The binder covers a surface of a bacterial WD40 repeat domain-containing protein that is made mostly of loops, with a few strand and helix residues among them. This surface mixes aromatic and aliphatic side chains with acidic groups and exposed backbone. All structures and outcomes here come from a structural model, so they are plausible predictions that no experiment has checked.

The target sequence is: MSRRVRAASVQDPPAPWKRRGVHAVGGLTDVGFGRGSDLLLVVSTSGRGVIDCTGGLRVARDPSVPGPGEDDWQDTFELEVEGIGPLAGQRVRTAGLFGGGLARCTRDGWTVERLALDWPEASLLLLPPGAWIYETRPGRSAEFTKVAVESEVRAWGFSPTGRSLVIATSSDVTVFGR

The helical binder starts from this parent sequence: MDEIDRFIERVKEYVKASGNPKLARFLKVYRVALLKAGGNEFRREYIVKLFKKDARKYFPGDPILQELLN

The predicted pose of the binder on its target:
Amino acid sequence: MSRRVRAASVQDPPAPWKRRGVHAVGGLTDVGFGRGSDLLLVVSTSGRGVIDCTGGLRVARDPSVPGPGEDDWQDTFELEVEGIGPLAGQRVRTAGLFGGGLARCTRDGWTVERLALDWPEASLLLLPPGAWIYETRPGRSAEFTKVAVESEVRAWGFSPTGRSLVIATSSDVTVFGR
Amino acid sequence: MDEIDRFIERVKEYVKASGNPKLARFLKVYRVALLKAGGNEFRREYIVKLFKKDARKYFPGDPILQELLN
Repeated sequence: MSRRVRAASVQDPPAPWKRRGVHAVGGLTDVGFGRGSDLLLVVSTSGRGVIDCTGGLRVARDPSVPGPGEDDWQDTFELEVEGIGPLAGQRVRTAGLFGGGLARCTRDGWTVERLALDWPEASLLLLPPGAWIYETRPGRSAEFTKVAVESEVRAWGFSPTGRSLVIATSSDVTVFGR
Repeated sequence: MDEIDRFIERVKEYVKASGNPKLARFLKVYRVALLKAGGNEFRREYIVKLFKKDARKYFPGDPILQELLN
């Protein structure tokens, strides 16, 4: 398995997935989806943004950060961040530097795995329904697409709808959609 | 008190002394990440590596960070 993962080339996911965009976000720490949506709140050392993963476009930005002694719009213990723009009025659960995780599987059976074979580099693998990373049946091997190799992954996973897959690093967010 | 614990305590002073809100948030974020790592030495060392890399990239030449990046 490890040899196959190392040998695989990085490719965009197969149909029905499409690359929707790659967004530079310097100092990215955490991301989170609004409840039941494909709206991704992106948190950095320079503020907050929102990506609508359906179209792969940034739809909101608030560069303000709390001053010294001011209350933070981020709760790093509860892993929650106050939303902005289309997420205003929501407290969004986040994944990244402070913990947490995004969904690793969809209701219809797609899964995403992170394998750190050559730390700090990690391979991000997308597996179609019915595939299993630890396949042991004779004459079979796990079917996967290596969709990224990243050394500073903050979060990876699916939206609550299962229609978006994101990979967030310390410096960017890659969006795939179906 | 080790080097990471000294960083955690000094951040309070540097945040108040800083006139740069983005530097203040940068320091606060990494202080919290180190506190949440607790006694996990592997995770603490990883977070220190990330801190040093980001500090050099986003705040080059900052005298507060120069002192901490040794």

What happens when the binder takes K22N and R25H together? In its second helix, K22 rests on target S46, while R25 forms a salt bridge with D72, hydrogen-bonds to Q74 and the S44 backbone, and lies against T45, V65 and W73.

The modelled interaction gets much stronger, and this mutant becomes the parent sequence. The binder shifts: N22 hydrogen-bonds to the backbone of target T45, P63 and V65, H25 hydrogen-bonds to D30, and binder K12 reaches E70 and W73. Shorter polar side chains may let the helix settle against these loops, though neither change can be credited alone.

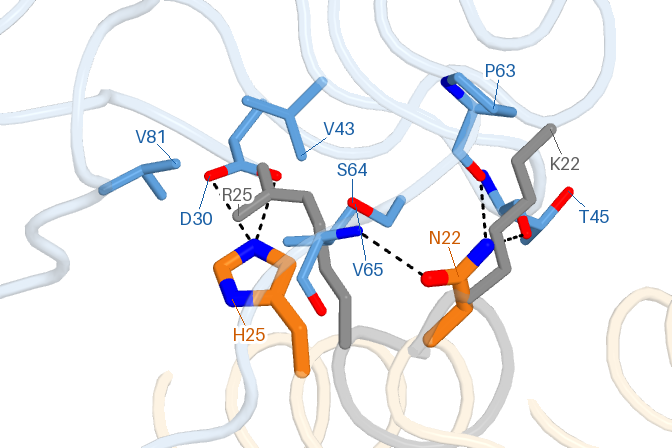
K22N and R25H near target D30, T45, P63 and V65, with the old binder overlaid on the new pose, old side chains gray, new ones orange and target residues blue. Here and below, any dashes link polar atoms that lie close in one sampled model; only those that persist from model to model count as bonds in the text.

How does the binder fare with V29I and I47M, where V29 touches target T29 and L79, and I47 touches F98?

The pair is predicted to be strongly deleterious and is dropped. I29 keeps T29 but trades L79 for F98, and M47 finds no lasting partner. Both sites stay hydrophobic, so shape probably matters at one or both.

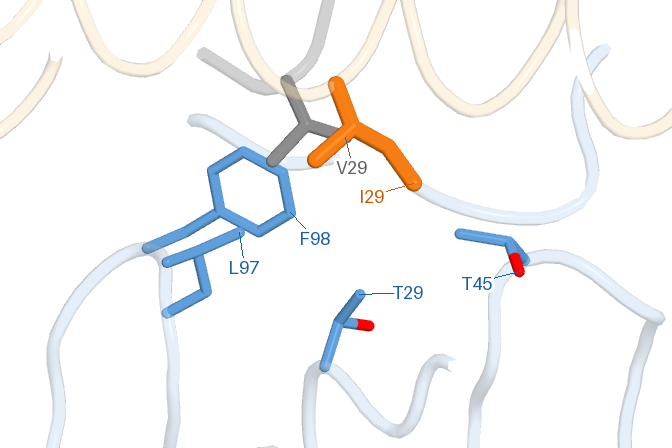
V29I near target T29, T45, L97 and F98.

What about F26D with V29A? Binder F26 lies on target T45, and V29 on T29 and L79.

These changes are predicted to impair binding severely, so the parent sequence stays. The model cannot place the mutant reliably. Losing nonpolar bulk at both sites, while adding a charge beside an acidic surface, is a plausible cause.

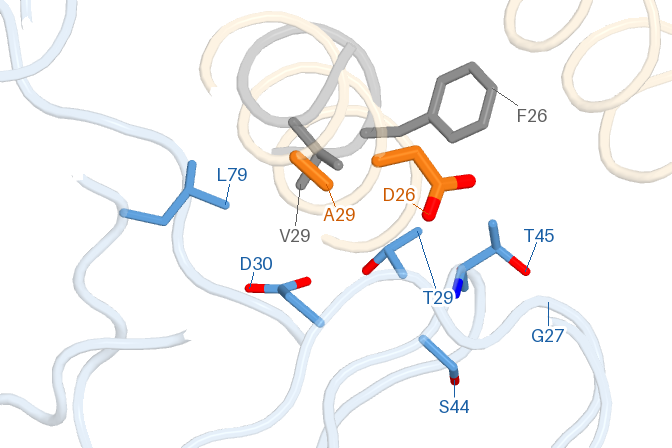
F26D and V29A near target T29, D30, T45 and L79, with the mutant overlaid on the parent's pose.

What does Y46W do in the binder's third helix, where the tyrosine meets target F98, W119 and P120?

It is predicted to be neutral and is not kept. W46 still covers W119 and P120 but misses F98, and binder K12 loses its salt bridge to E70. Either aromatic ring seems to serve this patch.

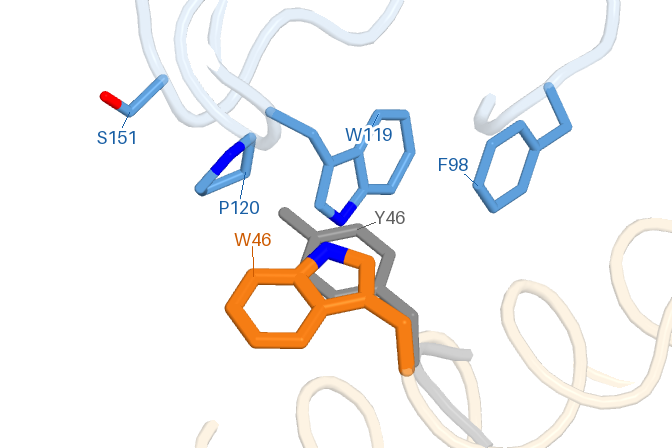
Y46W near target F98, W119 and P120.

And H25L, at the binder histidine that hydrogen-bonds to target D30 and touches V65?

The modelled interaction gets much weaker, and H25 stays. Leucine nestles against V43 and V65 but cannot hydrogen-bond to D30, which probably leaves that carboxylate poorly satisfied.

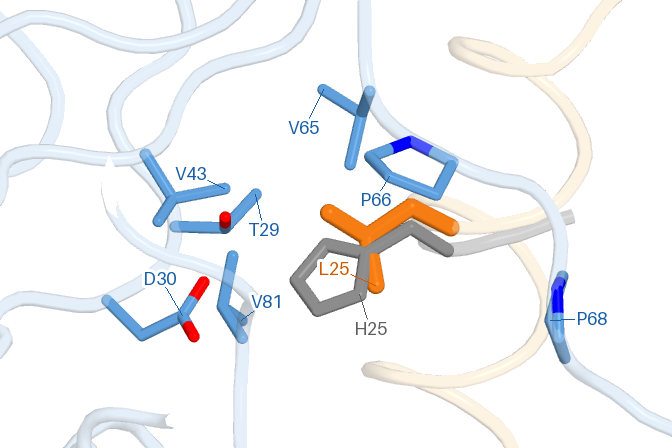
H25L near target D30, V43 and V65.

How does H25N compare, starting from the same contacts with target D30 and V65?

This mutant is also predicted to be strongly deleterious and is set aside, with no dependable placement on the target. Asparagine can donate hydrogen bonds, so polarity alone seems insufficient. The histidine ring may supply both the reach to D30 and a face for packing.

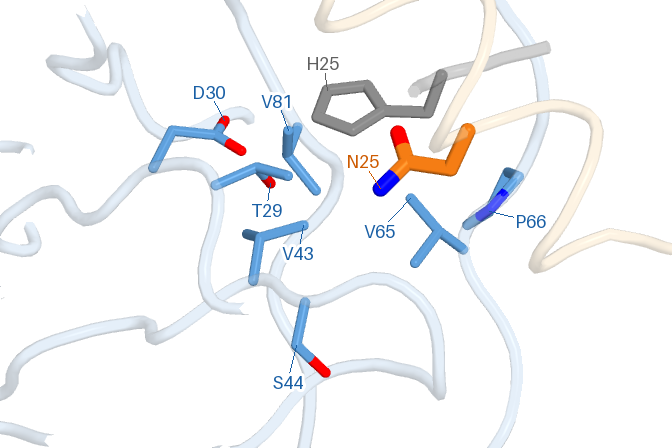
H25N near target D30, V43 and V65, with the mutant overlaid on the parent's pose.

What follows from K28E with V32M? Binder K28 lies along target P68, W73 and L79 and hydrogen-bonds to the D72 backbone, while V32 touches F77 and L79.

Predicted binding suffers badly, and neither change is kept. The binder moves, E28 has no stable contact, M32 holds only F77, and N22 loses its bond to target T45. Repulsion between E28 and the acidic stretch around D72 is a likely contributor, although the methionine may share the blame.

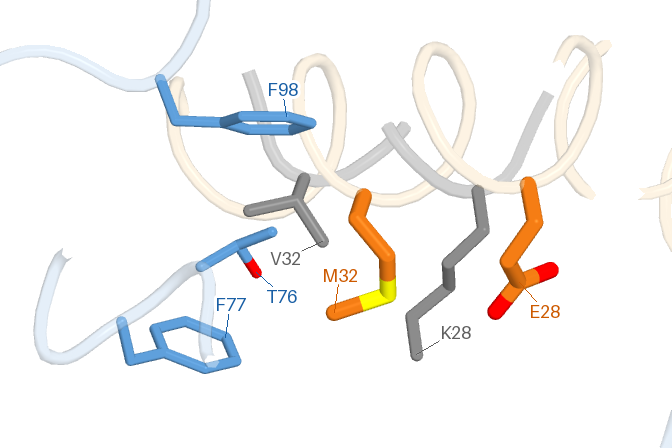
K28E and V32M near target T76, F77 and F98.

What if the binder carries V32R and A33L, with V32 starting against target F77 and L79, and A33 against L97?

The modelled interaction weakens greatly, leaving the parent sequence in place. R32 makes a salt bridge with D72, and both new side chains touch F98. However, the pose shifts, separating binder K12 from E70 and W73, and N22 from T45. The added bulk may push the helix out of its seat, at a cost the new contacts cannot repay.

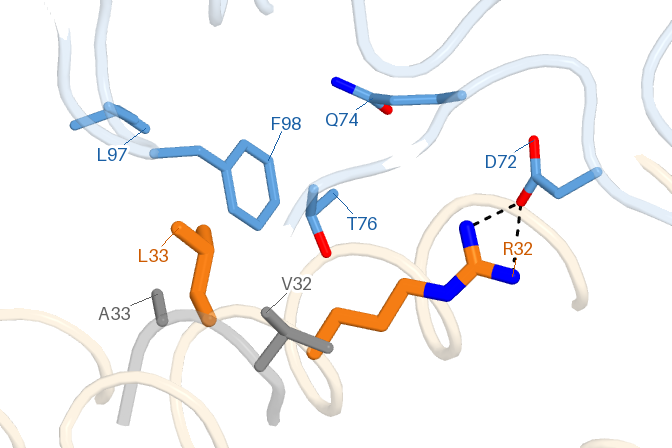
V32R and A33L near target D72, L97 and F98.

What is the effect of K12Y in the binder's first helix, where the lysine pairs with target E70 and leans on W73?

It is predicted to impair binding sharply and is discarded. No trustworthy pose emerges. Tyrosine removes a positive charge near an acidic loop, and its rigid ring may fit less well than a flexible lysine.

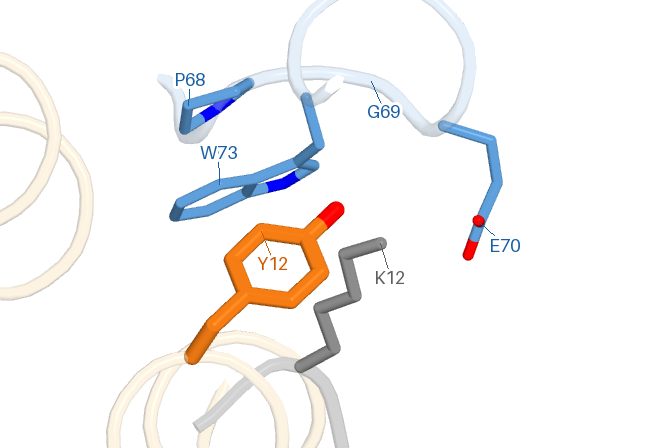
K12Y near target E70 and W73, with the mutant overlaid on the parent's pose.

How do N22Y and F42L play out? Binder N22 hydrogen-bonds to the backbone of target T45, P63 and V65, and F42 rests on W119.

A much weaker interaction is predicted, so both original residues remain. Y22 touches S46 and V65 but retains only the P63 hydrogen bond, and L42 no longer holds W119. Either the thinned backbone bonding or the lost aromatic contact could be responsible.

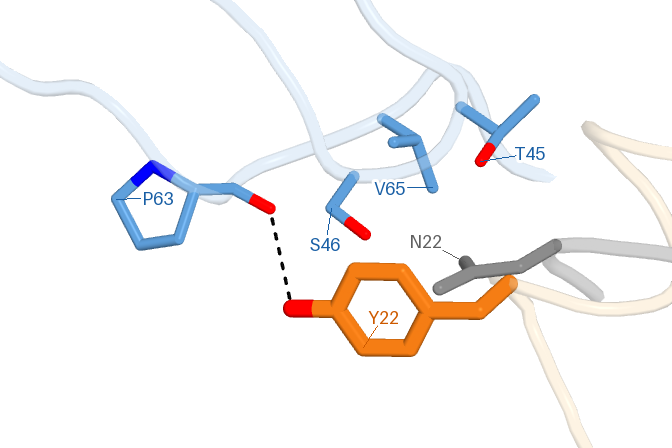
N22Y near target T45, S46, P63 and V65.

What comes of Y58F, given that this binder tyrosine lies over target G26, G27 and T45 and hydrogen-bonds to the G27 backbone?

The change is predicted to be highly deleterious, and Y58 is retained. The mutant's position on the target becomes uncertain. Since only the hydroxyl is removed, its bond to G27 is probably an important anchor.

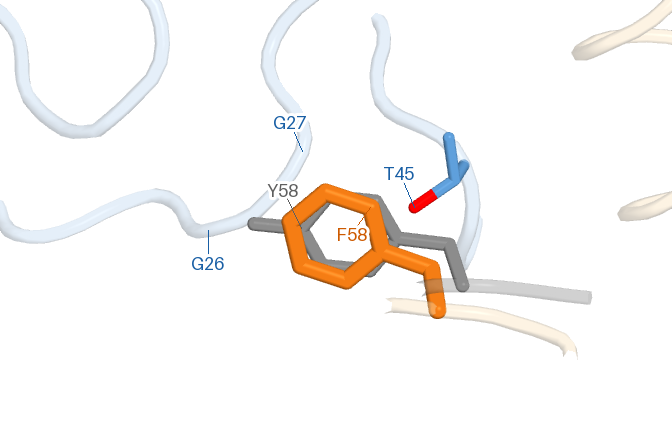
Y58F near target G26, G27 and T45, with the mutant overlaid on the parent's pose.

And L50A, where the binder leucine sits against target L97?

The modelled interaction is far weaker, and the parent sequence carries on. A50 leaves L97 and merely grazes R154, while the binder slides and loses contacts at K12 and N22. The leucine probably acts as a hydrophobic prop for the whole pose.

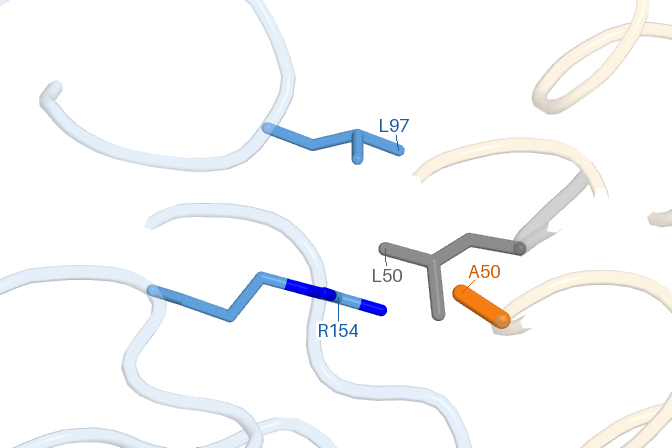
L50A near target L97 and R154.

What about K12N with K36L? Binder K12 engages target E70 and W73, while K36 hydrogen-bonds to the F77 backbone and lies against F77, F98 and G99.

Together they are predicted to impair binding heavily and are not adopted. The model finds no convincing arrangement. Removing two positive charges facing an acidic target may explain this, but their separate roles are unresolved.

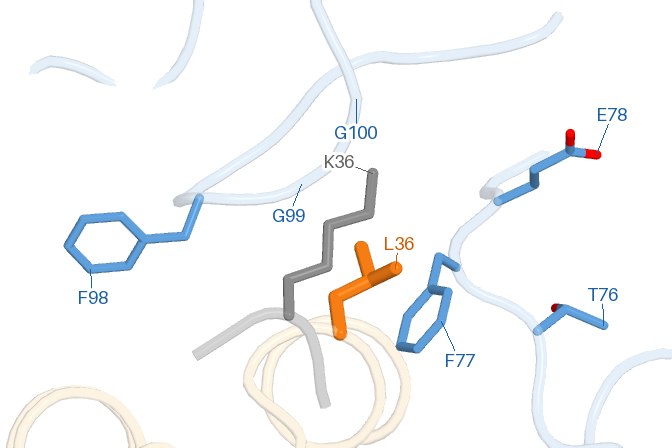
K36L near target F77, F98 and G99, with the mutant overlaid on the parent's pose.

What does P21I do in the binder's second helix, where the proline only brushes target V65 and G67?

It is predicted to be beneficial, and this mutant becomes the parent sequence. I21 lies along the target loop from V65 to P68, and binder K16 and A24 now meet W73. The extra nonpolar packing seems to outweigh the loss of the K12 salt bridge to E70 and the K28 bond to the D72 backbone.

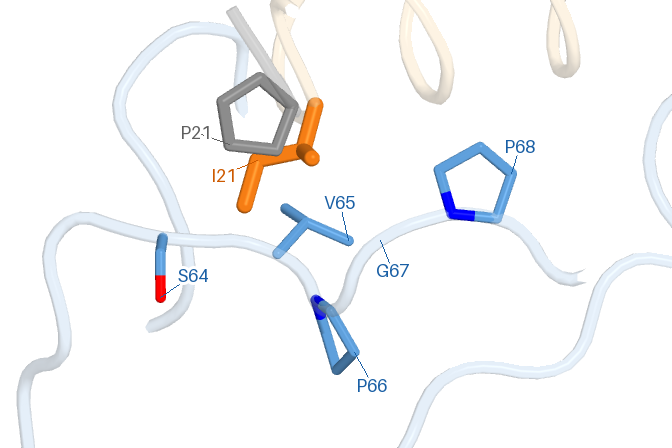
P21I near target V65, P66, G67 and P68.

How does Y46W behave in this parent sequence, where binder Y46 touches target W119 and P120?

The modelled interaction is essentially unchanged, so tyrosine stays. W46 keeps both partners and adds F98, which suggests that more aromatic contact here brings little.

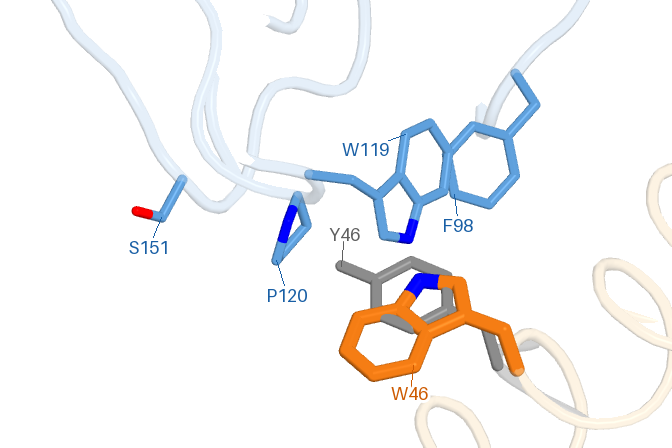
Y46W near target F98, W119 and P120.

The best design overall carries P21I, K22N and R25H, and is predicted to bind much better than the starting one. Its sequence is: MDEIDRFIERVKEYVKASGNINLAHFLKVYRVALLKAGGNEFRREYIVKLFKKDARKYFPGDPILQELLN

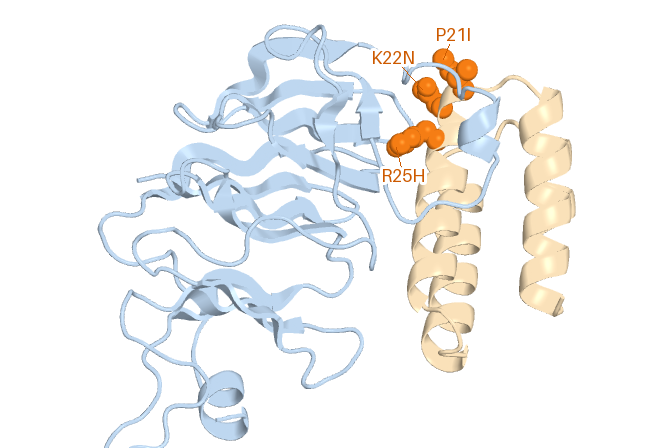
The whole final complex, with the target pale blue, the binder pale orange and the side chains that differ from the start as orange spheres.

What, then, does this target want from a binder?

The predictions favor well-placed hydrogen bonds, supported by nonpolar packing. Single changes make the clearest case for binder H25 facing target D30, the Y58 hydroxyl at the G27 backbone, L50 on L97, I21 along the V65 to P68 loop, and K12 beside W73. At binder position 46, tyrosine and tryptophan serve about equally against target W119 and P120.

Paired changes give less certain support for binder N22 against the target's loop backbone, lysines at 28 and 36, compact residues at 29, 32 and 33, and hydrophobic F26, F42 and I47. The predictions argue against removing the polar anchors, shrinking L50, crowding the middle of the second helix, or placing negative charge near the target's acidic residues.